# Side-chain replacements in a nanobody designed against CopB

The surface that this nanobody covers on copper resistance protein CopB, from Alphaproteobacteria, combines aromatic and aliphatic loop residues with charged residues on neighbouring strands. All structures and binding effects described here are computed, and none has been measured.

Target sequence: MESAEVQALYSRAVGVYTDLQVGVRQDVEPYGRTYATVGFESLLPYWFDVEGAAFLSTKGDLLARLEGTYDLRLTNRLILQPRAELNFAAQSTPETRTGSGLSNAELGLRLRYEIRREFAPYIGVSWDRKAGKTADYARARGEDIEATSVVVGIKAFF

Starting binder sequence: QVQLVESGGGLVQAGGSLRLSCAASGRTFDIIATGWFRQAPGKERDIVAAIRSGTDYTYYADSVKGRFTISRDNAKNTVYLQMNSLKPEDTAVYYCNAAVYYRRNGEKYESWGQGTQVTVSS

The predicted pose of the binder on its target:
């Protein structure tokens, strides 16, 4: 995964559980591009966290991203968290090797153990796949179009 | 960490009133929304009412609009649910929920109280 992006967003409540966001996305690697961003984040219901955004570049590229996670509490301390991210483009952009339609998807599943609410190690698996013409661009360069990973980490806050 | 303690439940005749209280302690500044949920036997836990911290935004389920009022006392870190014109179908365990947003990593978590029983007899 040799890409990097940075976002600066202003977020404002528009409901009890919903924020609307506007801002700027700057892709750094492998290709520099600047996007205006509009998006939302909503917790519905009981920690089904949904985020969506649309991005419009200075060169007219229109992208979209949809993310979701859900905390399924199995016991007082164990949480199973399915995760998904989908990325879309309205157009093919050979310069960034991005095809129209679904560009890639990530699916994940994490098992988190809450030692305390603010300290919870987790283990999980993640599957990433490029799709459609985006995958075709990757194949033409001899790159893998999918990967499966084991992930470990800690959810912590202070 | 946020701890929530509910109070105010009990047995009441139809048409009566109760006020539920949800006192929050701990990292209460990080609470973005507080809500009341209820669960009747054999049913899903459903939202009843909610209030967004620092704003006028409130939410009420259709079944309670006009009868229930959610409010907040910031000095006491307490959210109230005033329940008027109670009906037998309001019988449920009522839970307080806090949605908490941890800015450092964008992580969200929730805290639930233990619940308080409300029983409305006909």
């Amino acid at each position: 995964m040799e890409s990097a992006e940075v976002q600066a967003l202003y977020s404002r409540a528009v409901g009890v559980y919903t924020d609307l966001q506007v801002g700027v996305r700057q892709d750094v690697e492998p290709y520099g591009r600047t996007y205006a961003t509009v998006g939302f984040e909503s917790l519905l219901p009981y920690w089904f966290d949904v985020e969506g955004a649309a991005f419009l570049s200075t060169k007219g590229d229109l992208l979209a991203r949809l993310e979701g996670t859900y905390d399924l509490r199995l016991t007082n301390r164990l949480i199973l968290q399915p995760r998904a991210e989908l990325n879309f483009a309205a157009q093919s952009t050979p310069e960034t090797r991005t095809g129209s339609g679904l560009s890639n998807a990530e699916l994940g599943l994490r098992l988190r153990y809450e030692i305390r609410r603010e300290f919870a190690p987790y283990i999980g698996v993640s599957w990433d796949r490029k799709a459609g013409k985006t995958a075709d661009y990757a194949r033409a360069r001899g790159e893998d179009i999918e990967a499966t990973s084991v992930v470990v980490g800690i959810k912590a806050f202070f | 960490q946020v701890q929530l303690v509910e109070s105010g439940g009990g047995l009441v005749q139809a048409g009566g009133s109760l006020r539920l209280s949800c006192a929050a302690s701990g990292r209460t500044f990080d609470i973005i929304a507080t809500g009341w949920f209820r669960q009747a036997p054999g049913k899903e836990r459903d939202i009843v009412a909610a209030i967004r911290s620092g704003t006028d935004y409130t939410y009420y389920a259709d079944s309670v609009k006009g009868r229930f009022t959610i409010s907040r006392d910031n000095a006491k870190n307490t959210v109230y649910l005033q329940m008027n014109s109670l009906k037998p179908e309001d019988t449920a365990v009522y839970y307080c929920n806090a949605a908490v947003y941890y800015r450092r990593n964008g992580e969200k978590y929730e805290s639930w109280g233990q619940g308080t029983q409300v029983t409305v007899s006909s």

Numbering is sequential along each chain and follows no antibody scheme. In the starting model, the binder's framework meets target Tyr17 and Tyr46, its CDR2 loop lies along target Ala13 to Asp19, and its CDR3 loop reaches target Trp47 and the target's C-terminus. Each trial makes replacements in the incumbent, the best binder design so far, and is compared with it.

## Trial 1

Together, Ile32Phe, Arg52Met, Thr58Ala and Arg104His are predicted to be strongly affinity-reducing. No reliable pose emerges. In the incumbent, binder Arg52 in CDR2 rests against target Ala13 and Val16, hydrogen-bonds to the backbone of Gly15 and Val16, and forms a salt bridge with Asp19. Methionine cannot supply these polar interactions, although its effect is not isolated.

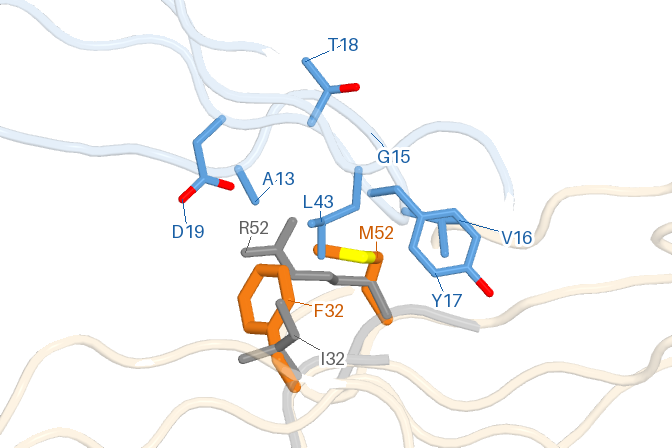
Arg52Met and Ile32Phe overlaid on the earlier pose, with old side chains gray, new ones orange and target residues, including Tyr17 and Asp19, blue. These views use one predicted model apiece and draw its polar contacts as dashes; the description keeps to bonds found in a majority of the models.

## Trial 2

With Arg52Gln in place, predicted binding falls sharply. This replacement alone leaves the binder's placement uncertain. Glutamine can donate hydrogen bonds but is shorter and neutral, which suggests that bridging the target backbone and Asp19 takes arginine's reach and charge.

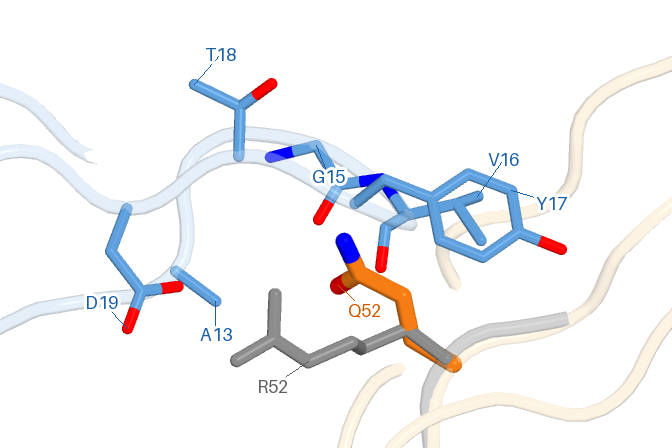
Arg52Gln overlaid on the earlier pose near target Gly15, Val16 and Asp19.

## Trial 3

The computed outcome for Arg27Pro, Arg52Val, Lys108Ser and Tyr109Leu is a large loss. The variant has no dependable pose. It gives up the binder side chains that pair with target Asp19 and Glu41, and losing binder Arg52 may be explanation enough.

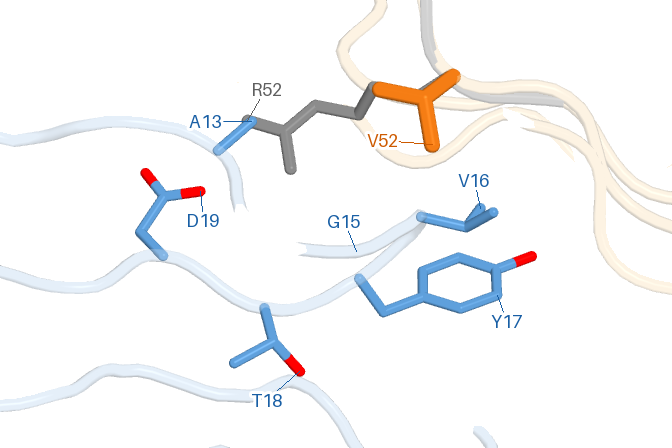
Arg52Val overlaid on the earlier pose near target Val16 and Asp19.

## Trial 4

The Ala99Val variant is modelled to bind the target better. Alanine at this CDR3 position contacts only target Trp47, whereas valine also reaches Tyr17 and Leu43, probably filling a hydrophobic gap. Binder Asn105 gains a hydrogen bond to the backbone of target Ala156. The replacement is carried forward.

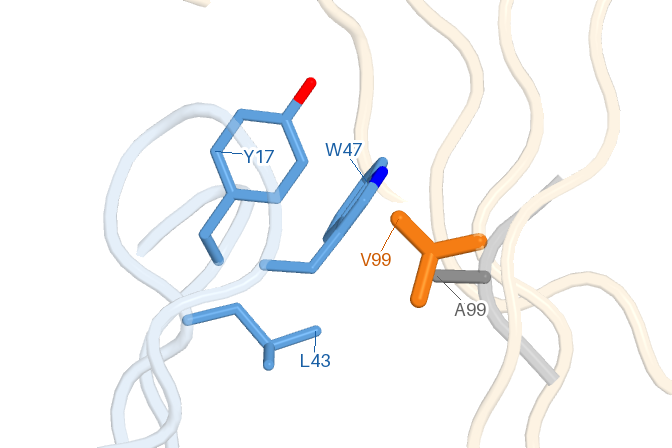
Ala99Val among target Tyr17, Leu43 and Trp47.

## Trial 5

One would expect the variant with Tyr57Trp, Asn97Arg, Arg104Ser and Glu110Gln to bind more tightly than the incumbent. In CDR2, Trp57 keeps tyrosine's packing along target Ala13 to Val16 and adds a hydrogen bond to the Ala13 backbone. In CDR3, Arg97 trades contact with target Trp47 for packing against Tyr17 and hydrogen bonds to Tyr17 and the Tyr46 backbone.

These gains apparently outweigh the hydrogen bonds lost at binder positions 104 and 110, but no single replacement can be credited. All four are kept.

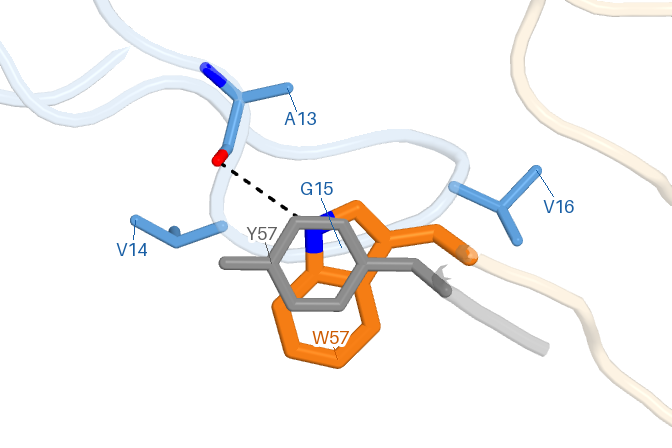
Tyr57Trp beside target Ala13 to Val16.

## Trial 6

On this prediction, Tyr59Val and Tyr101Arg would make binding stronger. In CDR2, Val59 settles against target Val16, which tyrosine only grazes. In CDR3, position 101 goes from no lasting contact to salt bridges with target Asp19 and Glu41. Closer packing, charge complementarity or both may be responsible, and the pair is retained.

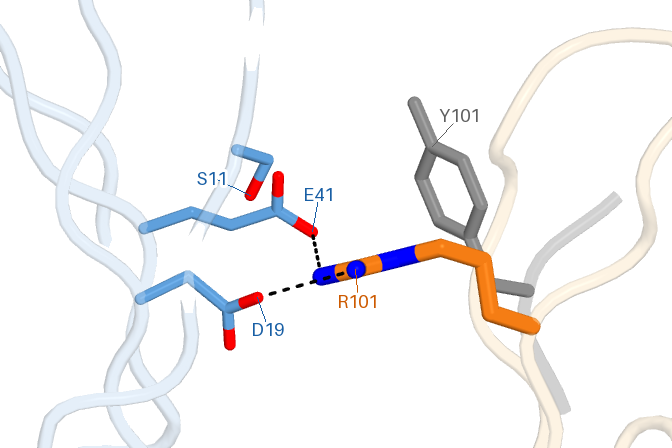
Tyr101Arg with target Ser11, Asp19 and Glu41.

## Trial 7

Tyr102Asp with Tyr109Trp is predicted to be strongly affinity-reducing. Both CDR3 tyrosines lie against target Phe157, and the second also hydrogen-bonds to target Arg117. Aspartate makes no stable contact, while tryptophan rests on target Lys155. The pose shifts and framework contacts with target Tyr46 disappear, so the tyrosines may help to orient the binder.

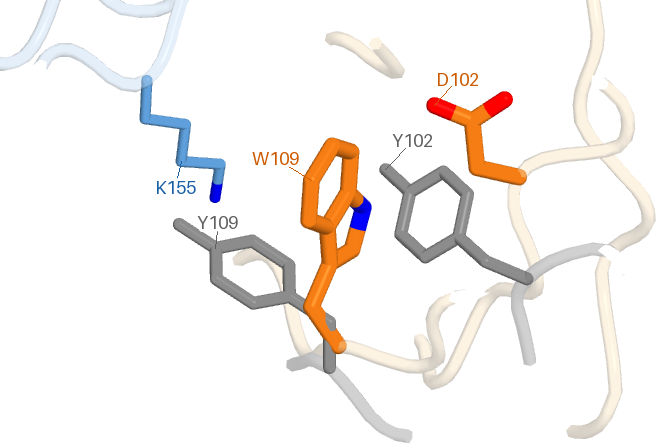
Tyr109Trp and Tyr102Asp with target Lys155, the old binder overlaid on the new pose.

## Trial 8

With Thr28Gly in place, predicted binding rises. Neither residue at this CDR1 position steadily touches the target. Elsewhere, binder Tyr109 exchanges packing against target Arg117 for Lys155, and binder Arg101 loses its bridge to target Asp19. The contacts do not explain the gain. The replacement joins the incumbent.

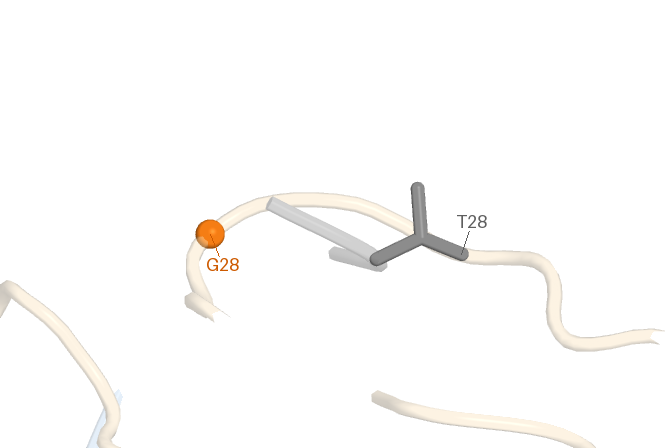
Thr28Gly, the old binder overlaid on the new pose, with no target residue near enough to draw.

## Trial 9

The computed outcome for Trp57Tyr, Val59Tyr, Arg97Asn and Asn105Ser is a large loss. Binder Tyr57 still covers its target loop, but position 59 loosens from target Val16 and position 97 gives up its bonds to target Tyr17 and Tyr46. Serine lacks asparagine's hydrogen bond to target Ala156. These losses plausibly add up.

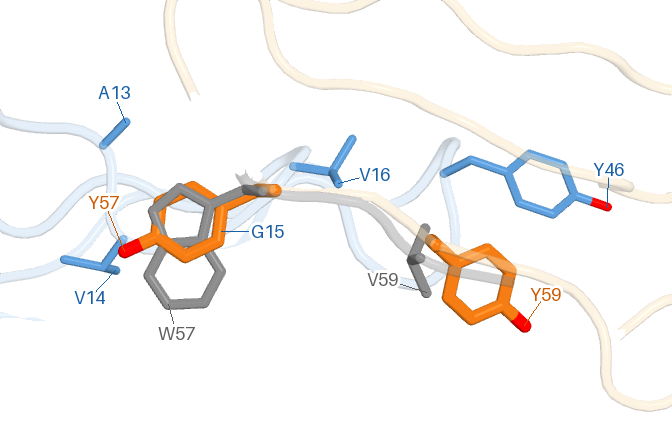
Trp57Tyr and Val59Tyr with target Ala13 to Val16 and Tyr46.

## Trial 10

The variant with Ala50Val, Val59Ala, Arg97Asn and Tyr109Arg is modelled to bind far worse. Its pose is too uncertain to assign contacts. In the incumbent, binder Ala50 and Arg97 both touch target Tyr17, so that site may be disturbed. An arginine at position 109 could also be repelled by target Lys155.

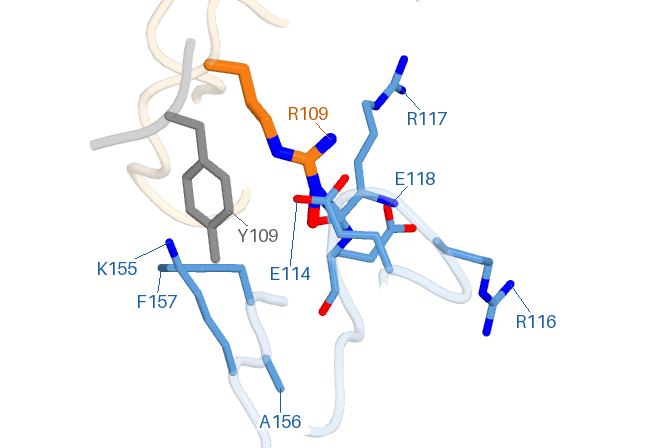
Tyr109Arg near target Arg117, Lys155 and Phe157.

## Trial 11

One would expect Trp57Tyr, Val59Tyr, Val99Ala and Asn105Thr to weaken binding greatly. Threonine preserves the hydrogen bond to target Ala156, but alanine loses target Tyr17 and scarcely reaches Leu43. Binder Arg97 also parts from target Tyr17. This fits a packing role for binder Val99, although the CDR2 reversions may contribute.

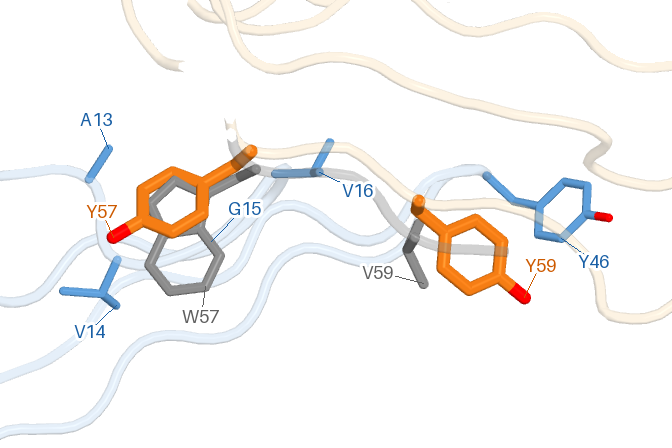
Trp57Tyr and Val59Tyr beside target Ala13 to Val16 and Tyr46.

## Trial 12

On this prediction, Arg52Ala, Val59Leu, Tyr102Val and Asn105Pro would make binding much weaker. As with every other variant lacking binder Arg52, no trustworthy pose is found. Alanine cannot pair with target Asp19, and proline may additionally distort CDR3 near target Ala156.

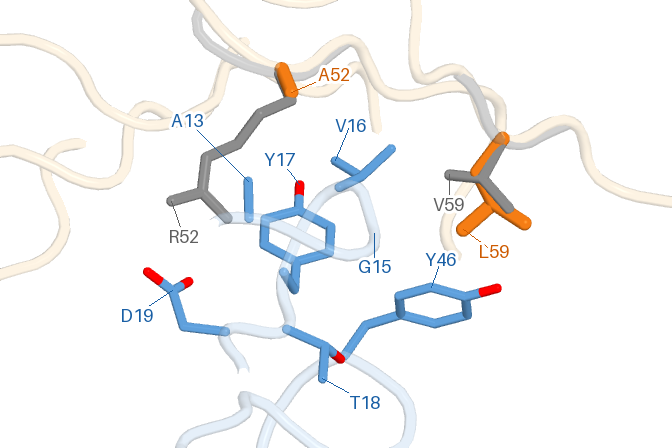
Arg52Ala and Val59Leu overlaid on the earlier pose near target Val16 and Asp19.

## Trial 13

The combination of Ala50Gly, Arg97Ile, Lys108Leu and Tyr109Ile is predicted to be strongly affinity-reducing. The three aliphatic side chains all find hydrophobic partners. However, binder position 97 loses its hydrogen bonds, position 108 loses salt bridges to target Glu41 and Asp49, and glycine only brushes target Tyr17. Nonpolar contact seems a poor substitute here.

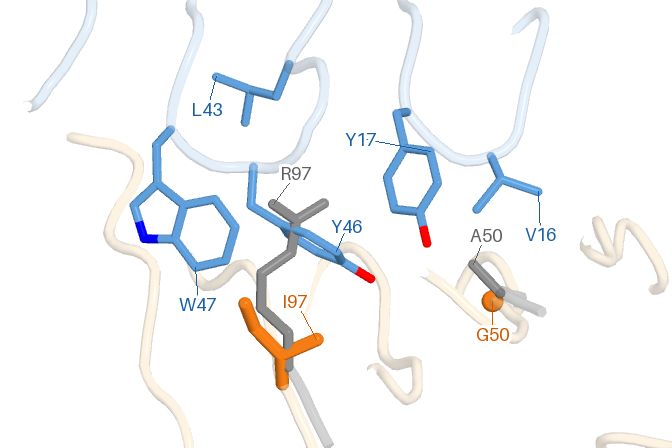
Arg97Ile and Ala50Gly with target Tyr17, Tyr46 and Trp47.

## Trial 14

With Ser104Thr in place, predicted binding falls. At this CDR3 position, both residues touch target Phe158 and hydrogen-bond to its backbone. Threonine adds contact with target Phe157, while binder Gln1 loses target Arg117. The contacts offer no clear reason for the decline.

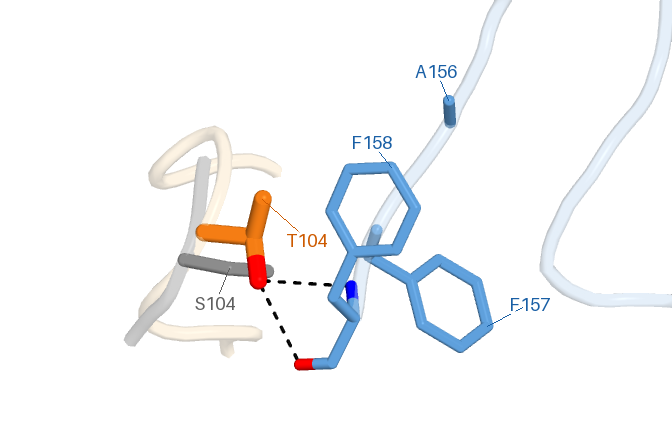
Ser104Thr beside target Ala156, Phe157 and Phe158.

## Trial 15

The computed outcome for Trp57Tyr, Val59Tyr, Arg97Asn and Arg103Leu is a loss. Binder position 103 has no persistent contact before or after, so the likelier cost is weaker packing against target Val16 and the missing bonds to Tyr17 and Tyr46. Trial 9 shares three replacements and shows a larger loss, hinting that binder Asn105 helps, though the comparison does not isolate it.

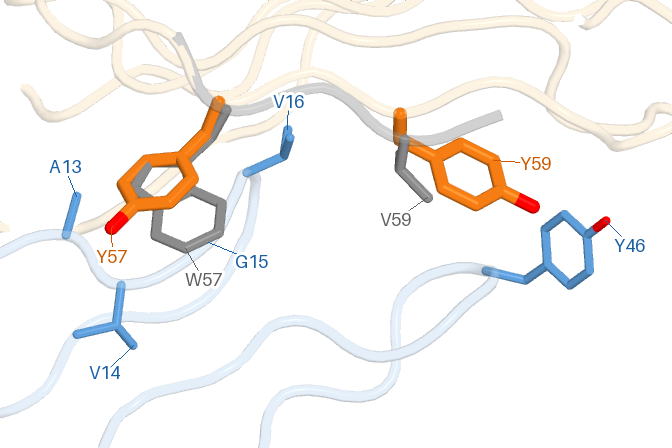
Trp57Tyr and Val59Tyr near target Ala13 to Val16 and Tyr46.

## Trial 16

The Gly35Met variant is modelled to bind far worse. Glycine at this CDR1 position just skims target Tyr17, and methionine adds only a glancing contact with Pro45. Binder Ala33, Phe37 and Ile47 lose their packing against target Tyr17, Trp47 and Tyr46, respectively, suggesting that the added bulk pries the surfaces apart.

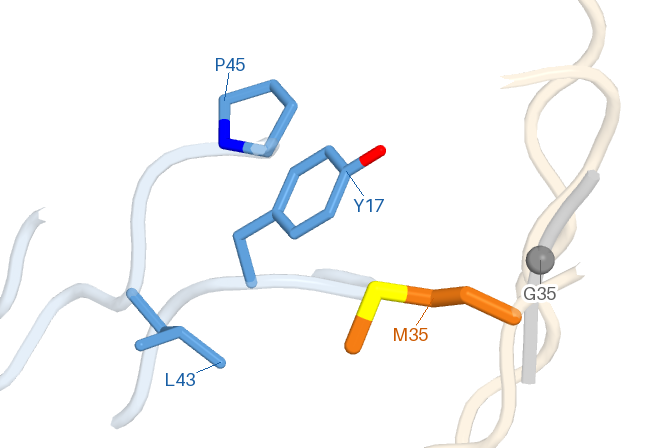
Gly35Met with target Tyr17, Leu43 and Pro45.

## The final design and what the target favors

The best design is the incumbent from trial 8, carrying Thr28Gly, Tyr57Trp, Tyr59Val, Asn97Arg, Ala99Val, Tyr101Arg, Arg104Ser and Glu110Gln. It is predicted to bind far better than the starting design, and its interface is modelled with confidence.

Final binder sequence: QVQLVESGGGLVQAGGSLRLSCAASGRGFDIIATGWFRQAPGKERDIVAAIRSGTDWTVYADSVKGRFTISRDNAKNTVYLQMNSLKPEDTAVYYCRAVVRYRSNGEKYQSWGQGTQVTVSS

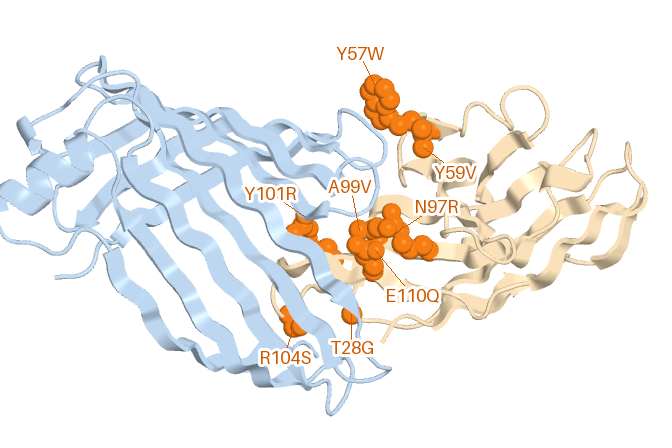
The final complex, with the target pale blue, the binder pale orange and side chains that differ from the start as orange spheres.

The predictions favor arginine at binder position 52, where it joins the target's loop backbone to Asp19, and valine at 99 against target Tyr17 and Leu43. Single replacements support both, as they do glycine at 28 and serine over threonine at 104, for less evident reasons.

Grouped replacements favor binder Arg97 against target Tyr17 and Tyr46, and binder Trp57 and Val59 around target Val16. They also favor positive side chains at 101 and 108 facing the acidic patch around target Glu41, tyrosines at 102 and 109 against target Phe157, and a hydrogen-bonding residue such as asparagine at 105.

The predictions disfavor removing binder Arg52, adding bulk at position 35, and exchanging the charged contacts of CDR3 for purely hydrophobic ones.